The target is the COX assembly mitochondrial protein from Paragonimus.

Target sequence: MSEEGYVPYASYKGGPVNYGNPDDTYISDGERGSLLSKFIQEKLMTDLCRTEWKTWHKCLNQNKDKWFFVHRCRGDFKQINECQNKYIMNPEQMRKFEEEYLKIRSEFRRTGIGRPVLSRETVRAFMAD

Starting nanobody, numbered sequentially along the chain: QVQLQESGGGLVQAGGSLRLSCAASGNISNILFMGWYRQAPGKEREFVAGIFDPDMIKYADSVKGRFTISRDNAKNTVYLQMNSLKPEDTAVYYCAVILEEDFLSGSDFPYWGQGTQVTVSS

Backbone model:
């Protein structure tokens, strides 16, 4: 009754090699508020609303020597909010974000190979470009 | 209302280091910005370093490479590691926090700490 040459998933405590069922599609409330949320934010900042984020970043850099420079860039930040709401307020787009996130989580659970989302390196690379 | 508690200032020799902390407490919503400004005698308050959500970090050119800003989101605390300090870094350092909801509503004046003195002797 045993399968030979196939060990697709095993659960045990400790070790880096078993991070859960790669085929599971359930996302807990805690995971939604942390990793999924950061994944979505990364997609919005670096891809879907990139222009709006870049414009706001440029405004902050151009005005950083002013006393209250942040308020000078409020309009650009509102443009970010408008762009992001086009995706976040759309249930179909949210489903697509979840599907893409689940592919990344599945790869991580299968291999132990993943990357942090919205990492300091990602933000630094975005700011340098 | 947001309360800011600053710490870590003091007197240090040129080339030395200090680490400033600022903890935010009270009615905290989404924080758009946490950062540091400074004011030397006879000068206007100037930006030093800040973190914008989601961890976009900015430095004034005069401190870039010497100062490092970081944040502990669980504690709503921002830190400023100041290395290679120079006499021209002497100032009162102020923590500043801007909440996202205040910013979007047009009520965007920062919450300010009371300041902590940093004095760098030559």
């Amino acid at each position: 009754m045993s399968e030979e040459g196939y060990v697709p998933y095993a659960s045990y405590k400790g070790g880096p090699v078993n991070y859960g069922n790669p085929d599971d599609t359930y996302i807990s409330d805690g995971e939604r508020g942390s990793l999924l949320s950061k994944f979505i934010q990364e997609k919005l900042m670096t891809d879907l609303c990139r222009t709006e984020w870049k414009t706001w970043h440029k405004c902050l850099n151009q005005n950083k020597d002013k006393w209250f420079f942040v308020h000078r860039c409020r309009g650009d930040f509102k443009q970010i909010n408008e762009c992001q709401n086009k995706y976040i307020m759309n249930p179909e787009q949210m489903r697509k974000f979840e599907e893409e996130y689940l592919k990344i989580r599945s790869e991580f659970r299968r291999t132990g190979i993943g990357r942090p989302v919205l990492s300091r390196e990602t933000v630094r690379a975005f700011m340098a470009d | 209302q947001v309360q800011l508690q600053e710490s870590g200032g003091g007197l240090v020799q040129a080339g030395g280091s200090l680490r400033l902390s600022c903890a935010a407490s009270g009615n905290i919503s989404n924080i758009l910005f946490m950062g540091w400004y400074r004011q030397a005698p006879g000068k206007e308050r100037e930006f030093v370093a800040g973190i914008f959500d989601p961890d976009m970090i900015k430095y004034a050119d005069s401190v870039k490479g010497r100062f490092t800003i970081s944040r502990d989101n669980a504690k709503n605390t921002v830190y400023l590691q100041m290395n290679s300090l120079k006499p021209e870094d002497t100032a009162v350092y102020y923590c500043a926090v801007i909440l996202e909801e205040d910013f979007l509503s047009g009520s965007d004046f920062p919450y300010w700490g009371q300041g902590t003195q940093v004095t760098v002797s030559s």

All structures and outcomes here are computational predictions, judged at the binding interface rather than measured.

What does P54G do in the nanobody's CDR2? The variant ranks lower than the starting design, our first template. Pro54 rests against the target's Gln41, Met45, Trp53 and Leu118, and with glycine the complex cannot be placed reliably. Losing the ring probably costs contact surface and stiffness, at least in this version of the loop.

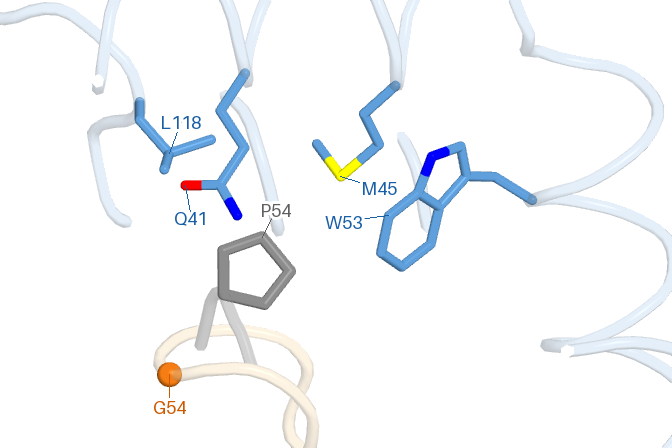
P54G laid onto the earlier pose near target Gln41, Met45, Trp53 and Leu118, with the old side chain gray, the new one orange and target residues blue. Dashes in these pictures mark polar contacts in a single prediction; the text counts only contacts that most of the models share.

How does G106W fare in CDR3? It brings a large predicted loss. Gly106 only grazes target Arg74, and the tryptophan version finds no convincing binding position. The loop may lack room for so large a ring, or need glycine's backbone freedom.

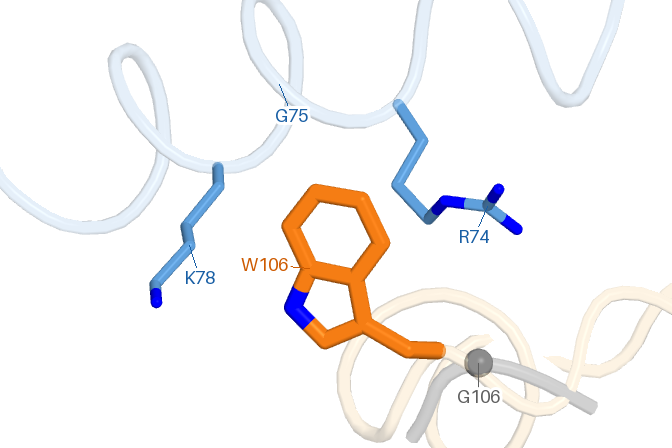
G106W with target Arg74, Gly75 and Lys78.

What about D55Y in CDR2? It underperforms in silico. Asp55 merely brushes target Val123, and the tyrosine variant has no dependable pose, so the contacts do not explain the loss.

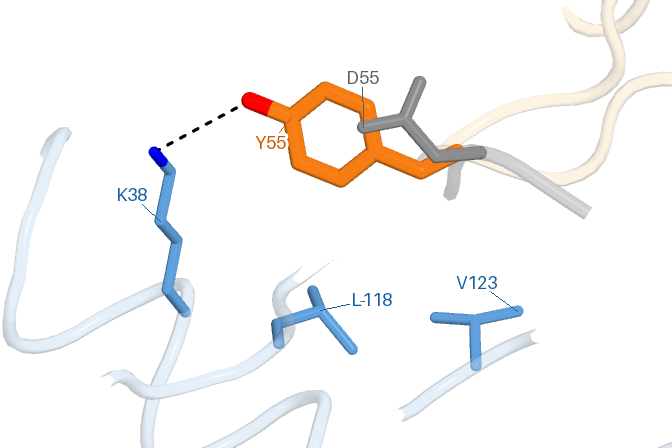
D55Y with target Lys38, Leu118 and Val123.

What happens when M56G in CDR2 joins I98S, F103R and L104D in CDR3? The result is expected to be a much weaker binder. In the template, Met56 meets target Trp53, Trp56, His57 and Met127, while the three CDR3 residues together cover target Val70, Arg74, Phe77 and Lys78. The variant cannot be positioned with confidence. Stripping away so much hydrophobic surface is a likely cause, though no single mutation can be blamed.

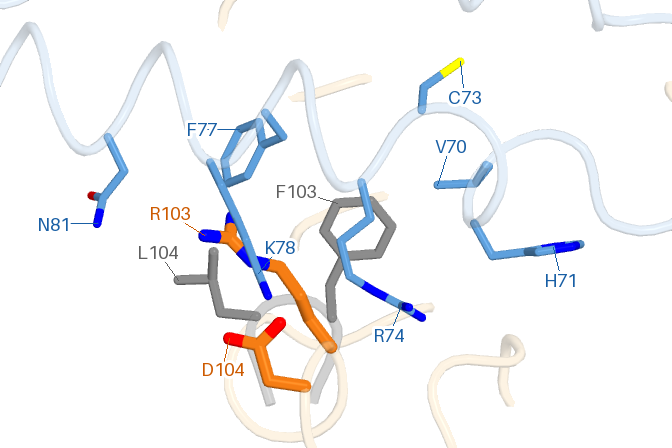
F103R and L104D laid onto the earlier pose, near target Val70, Arg74, Phe77 and Lys78.

Where does K58L, in CDR2, leave the design? It ranks higher and becomes the template. Lys58 hydrogen-bonds to target His57 and Asn61 and touches Leu60 and Met127. Leucine gives up those bonds, stays against target Leu60 and Asn61, and reaches Lys64 and Phe69. A compact nonpolar side chain seems to suit this partly greasy patch better than a charged one. Binder Asp55 also picks up a contact with target Arg120.

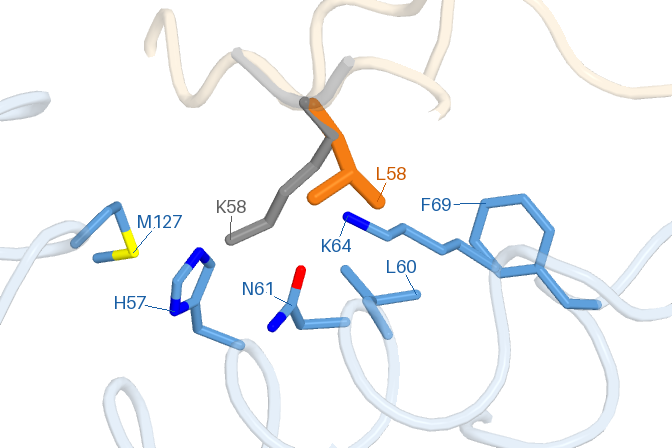
K58L with target His57, Leu60, Asn61, Lys64 and Phe69.

What is the effect of F103P in CDR3? It is a predicted loss. Phe103 lies across target Val70, Arg74 and Phe77, with a backbone hydrogen bond to Arg74. Proline holds none of these contacts, and binder Leu104 and Trp112 lose target Phe77 and Phe68, respectively. Proline probably both removes a useful surface and reshapes the loop.

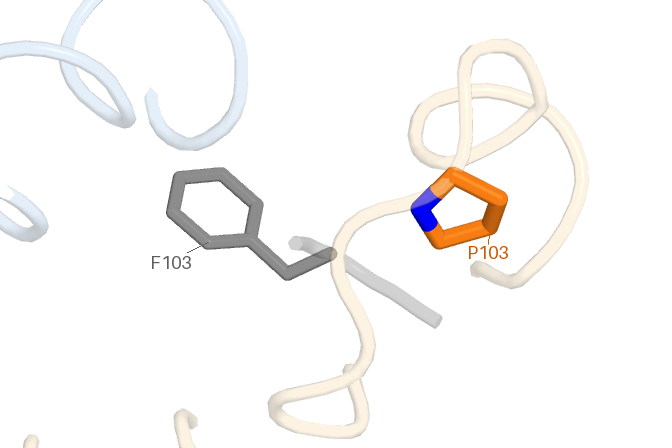
F103P, with the old binder laid onto the new pose.

How do P54L and L58I in CDR2 combine with G106P and P110G in CDR3? Together they rank lower. Leu54 keeps proline's partners, Ile58 trades target Phe69 for His57, and Pro106 still only skims target Arg74. Gly110 drops the contact with target Phe68, and binder Phe52 loses target Phe69. Poorer coverage of those aromatic rings may outweigh new contacts with target Val70 and His71, but the mutations' effects cannot be separated.

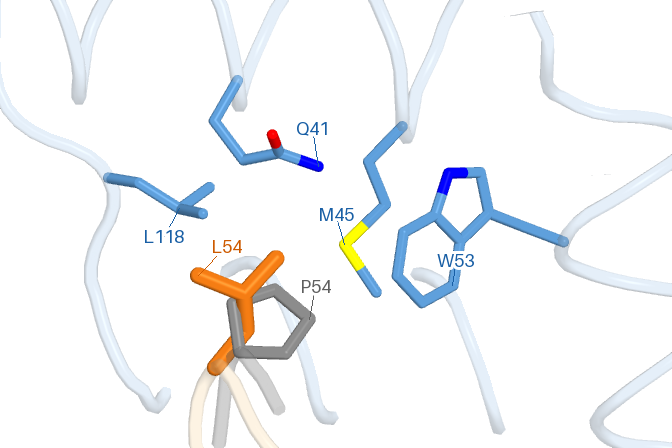
P54L with target Gln41, Met45, Trp53 and Leu118.

What comes of D53V in CDR2? It outperforms the template in silico and is carried forward. Asp53 hardly reaches target Trp53 and Trp56, whereas valine settles against target Trp56 and Phe77. A small hydrophobic group is plausibly a better neighbor for these rings than a carboxylate, which is costly to pull out of water. The gain comes even though binder Asp55 loses its packing against target Arg120.

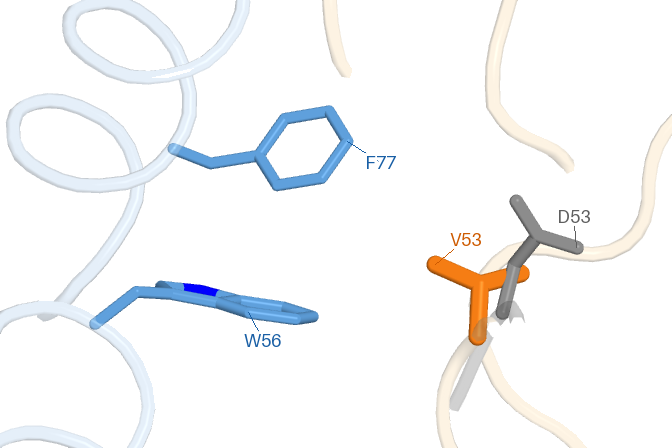
D53V with target Trp56 and Phe77.

What if S29F, P54G, M56L and F109Y are made together, across all three CDRs? The ranking is about the same, so the template stays. Positions 29 and 109 have no lasting target contact before or after. Gly54 loosens the hold on target Met45 and Trp53, while Leu56 keeps methionine's partners and adds target Trp53. The earlier penalty for P54G may be offset here, or smaller in this template.

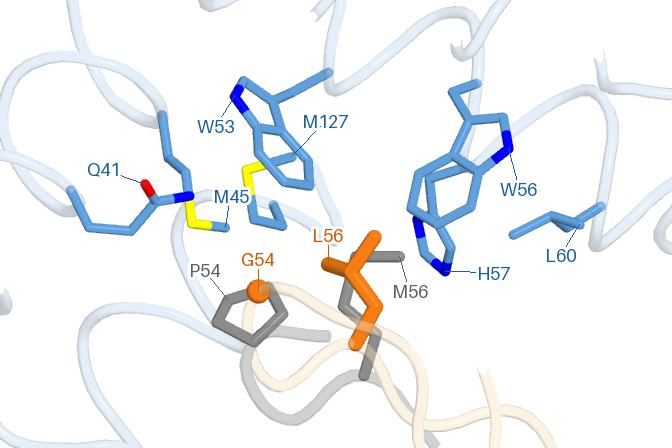
M56L and P54G with target Met45, Trp53, Trp56, His57 and Met127.

How does the design respond to L32S in CDR1? It ranks far lower. Leu32 sits against target Trp56 and Phe77, and serine keeps neither contact. Binder Val53 also loses target Trp56, and binder Glu100 loses target Phe77. New contacts with target Phe68 and Phe69 do not compensate, suggesting that Leu32 holds a hydrophobic cluster together.

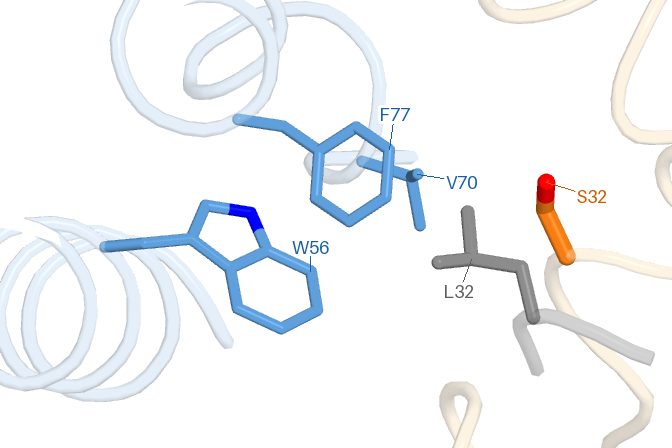
L32S with target Trp56, Val70 and Phe77.

And S105G in CDR3? The prediction is essentially unchanged, and the mutation is not kept. Neither residue engages the target steadily. Other contacts shift, with binder Asp55 gaining a salt bridge to target Arg124 and binder Pro54 leaving target Leu118, but there is no net benefit.

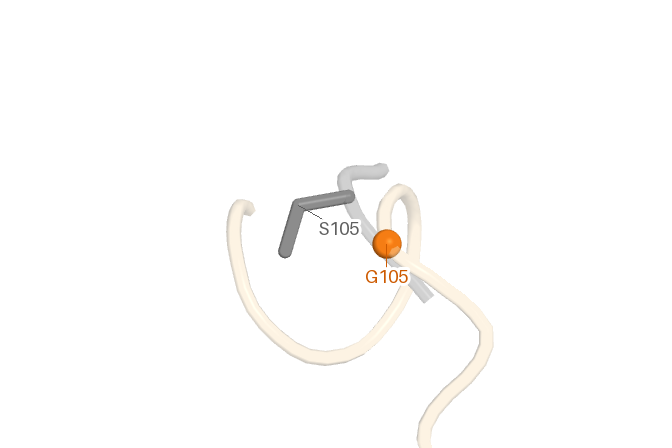
S105G on the binder, with no target residue close enough to draw.

What follows from I98V, E100A, L104I and D108T, all in CDR3? The predicted loss is large. The shorter Val98 and Ala100 let go of target Val70 and Phe77, respectively, although Ile104 still reaches Phe77. Thr108 makes a backbone hydrogen bond to target His71 but lacks aspartate's salt bridge to target Arg74. Lost packing and lost charge pairing could both contribute.

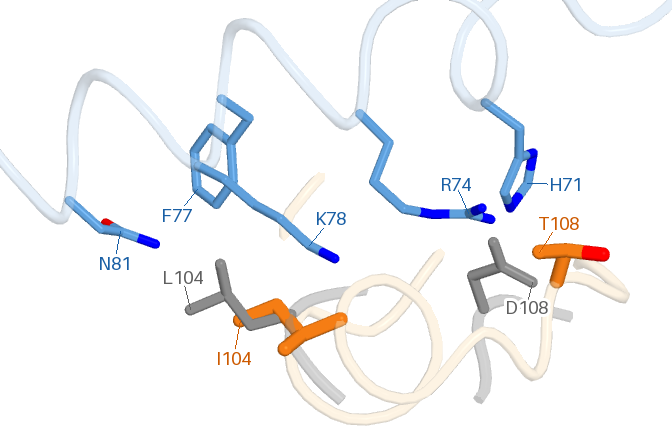
L104I and D108T with target His71, Arg74, Phe77 and Lys78.

What does S29F do on its own? It ranks about level with the template and is set aside. Neither side chain at this CDR1 position makes a persistent target contact, which probably explains why such a change in size matters so little.

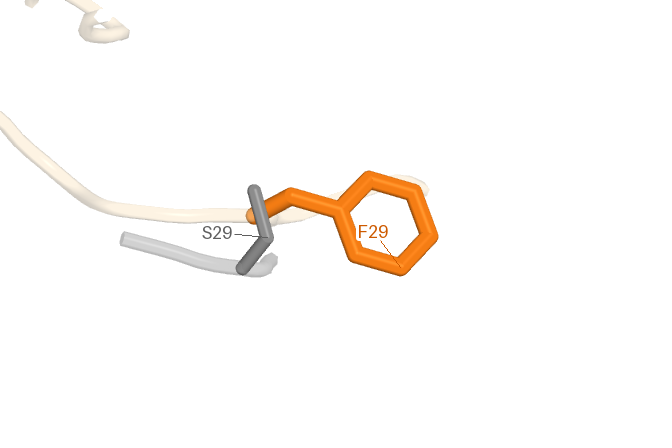
S29F on the binder, with no target residue near enough to show.

How do F52E, D55S and Y59W in CDR2 fare alongside F103M in CDR3? This variant is expected to be a weaker binder. Phe52 nestles among target Trp56, Leu60, Phe69 and Val70; glutamate hydrogen-bonds to target Trp56 and His57 but abandons Phe69 and Val70. Ser55 loses a salt bridge that Asp55 makes with target Arg120 in the template. Trp59 preserves a backbone hydrogen bond to target Lys64, and Met103 keeps phenylalanine's partners while adding target Trp56 and His71. A charge in a hydrophobic patch is one possible cause, but it is not tested alone.

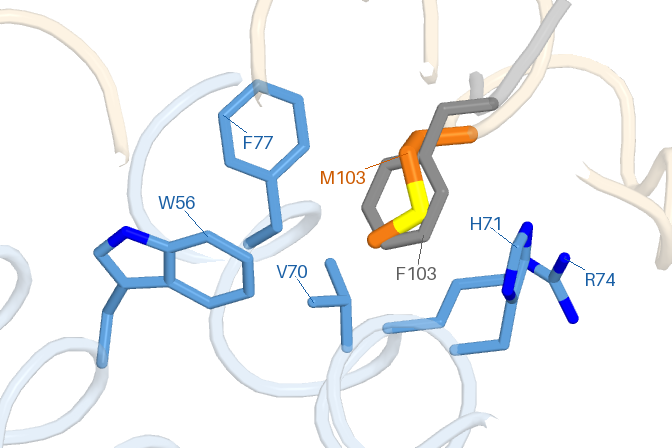
F103M with target Trp56, Val70, His71, Arg74 and Phe77.

What about S29F and P54G again, now with M56Y in CDR2 and D102E in CDR3? The combination gives a predicted gain, and all four enter the template. Where Met56 touches target Trp56, His57 and Met127, Tyr56 lies against His57 and Leu60 and hydrogen-bonds to the His57 backbone. Tyrosine offers both a ring and a polar tip, which may suit this stretch of helix.

Gly54 only brushes target Met45 and Trp53, and positions 29 and 102 remain without steady contacts. Elsewhere, binder Leu104 reaches target Lys78 and binder Ser107 gains a backbone hydrogen bond to target Arg74, while the salt bridge to target Arg120 disappears. S29F is neutral alone, but the other three are not isolated in this template, so the credit belongs to the set.

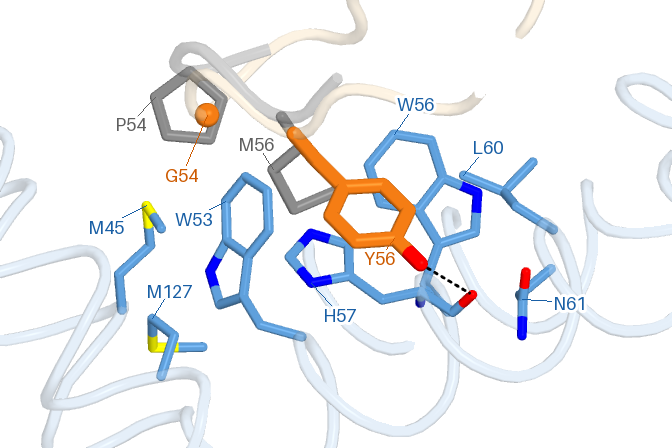
M56Y and P54G with target Met45, Trp53, Trp56, His57 and Leu60.

What does L58F change in CDR2? It underperforms by a wide margin in silico. Phenylalanine keeps leucine's contacts with target Leu60 and Asn61 and adds His57 and Lys64. However, binder Tyr56 loses both its hydrogen bond to target His57 and its contact with Leu60, and framework Phe47 parts from target Lys64. The bigger ring appears to crowd its neighbors, and the return of the salt bridge to target Arg120 does not make up for it.

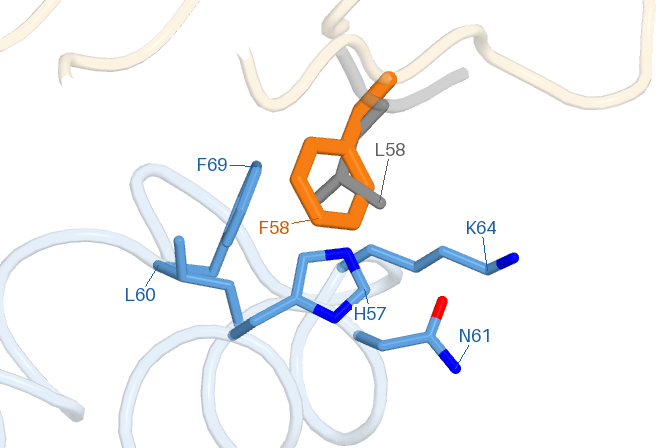
L58F with target His57, Leu60, Asn61, Lys64 and Phe69.

The best design overall carries S29F, D53V, P54G, M56Y, K58L and D102E. It ranks far higher than the starting nanobody, and its interface is predicted with confidence.

Final sequence: QVQLQESGGGLVQAGGSLRLSCAASGNIFNILFMGWYRQAPGKEREFVAGIFVGDYILYADSVKGRFTISRDNAKNTVYLQMNSLKPEDTAVYYCAVILEEEFLSGSDFPYWGQGTQVTVSS

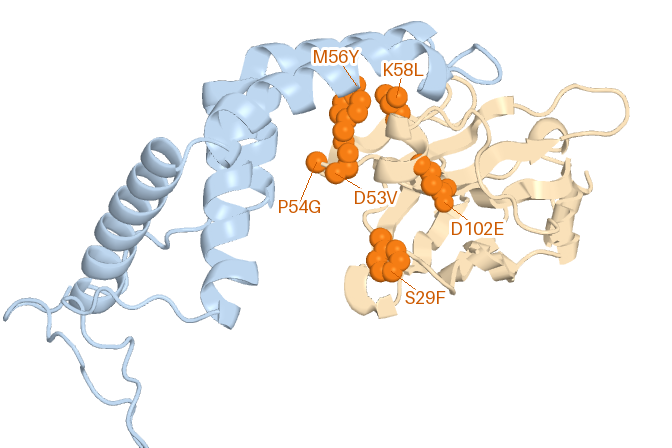
The final complex, with the target pale blue, the binder pale orange and side chains that differ from the start as orange spheres.

For this target, the predictions favor a binder that covers its aromatic, largely helical surface with well-fitted hydrophobic side chains. Binder Leu32 and Val53 meet target Trp56 and Phe77, while binder Phe52 spans target Trp56, Leu60, Phe69 and Val70. Beside target Leu60, position 58 does best with leucine, which is nonpolar and modest in size. Next to it, the best design uses Tyr56 to combine packing with a hydrogen bond.

In CDR3, the predictions favor keeping hydrophobic Ile98, Phe103 and Leu104 over target Val70 and Phe77, with acidic Asp108 opposite target Arg74. Framework Tyr37, Arg45 and Trp112 surround target Trp67, and framework Asp61 pairs with target Lys64. Binder positions 29 and 105 tolerate the changes tried.

The models disfavor serine at binder position 32, tyrosine at 55, proline at 103, and bulky rings at 58 or 106. Glycine at 54 is a loss alone in the starting design and is tolerated in later combinations. More broadly, they favor keeping small polar or charged replacements out of the hydrophobic center, and adding contacts only where neighboring residues can keep theirs.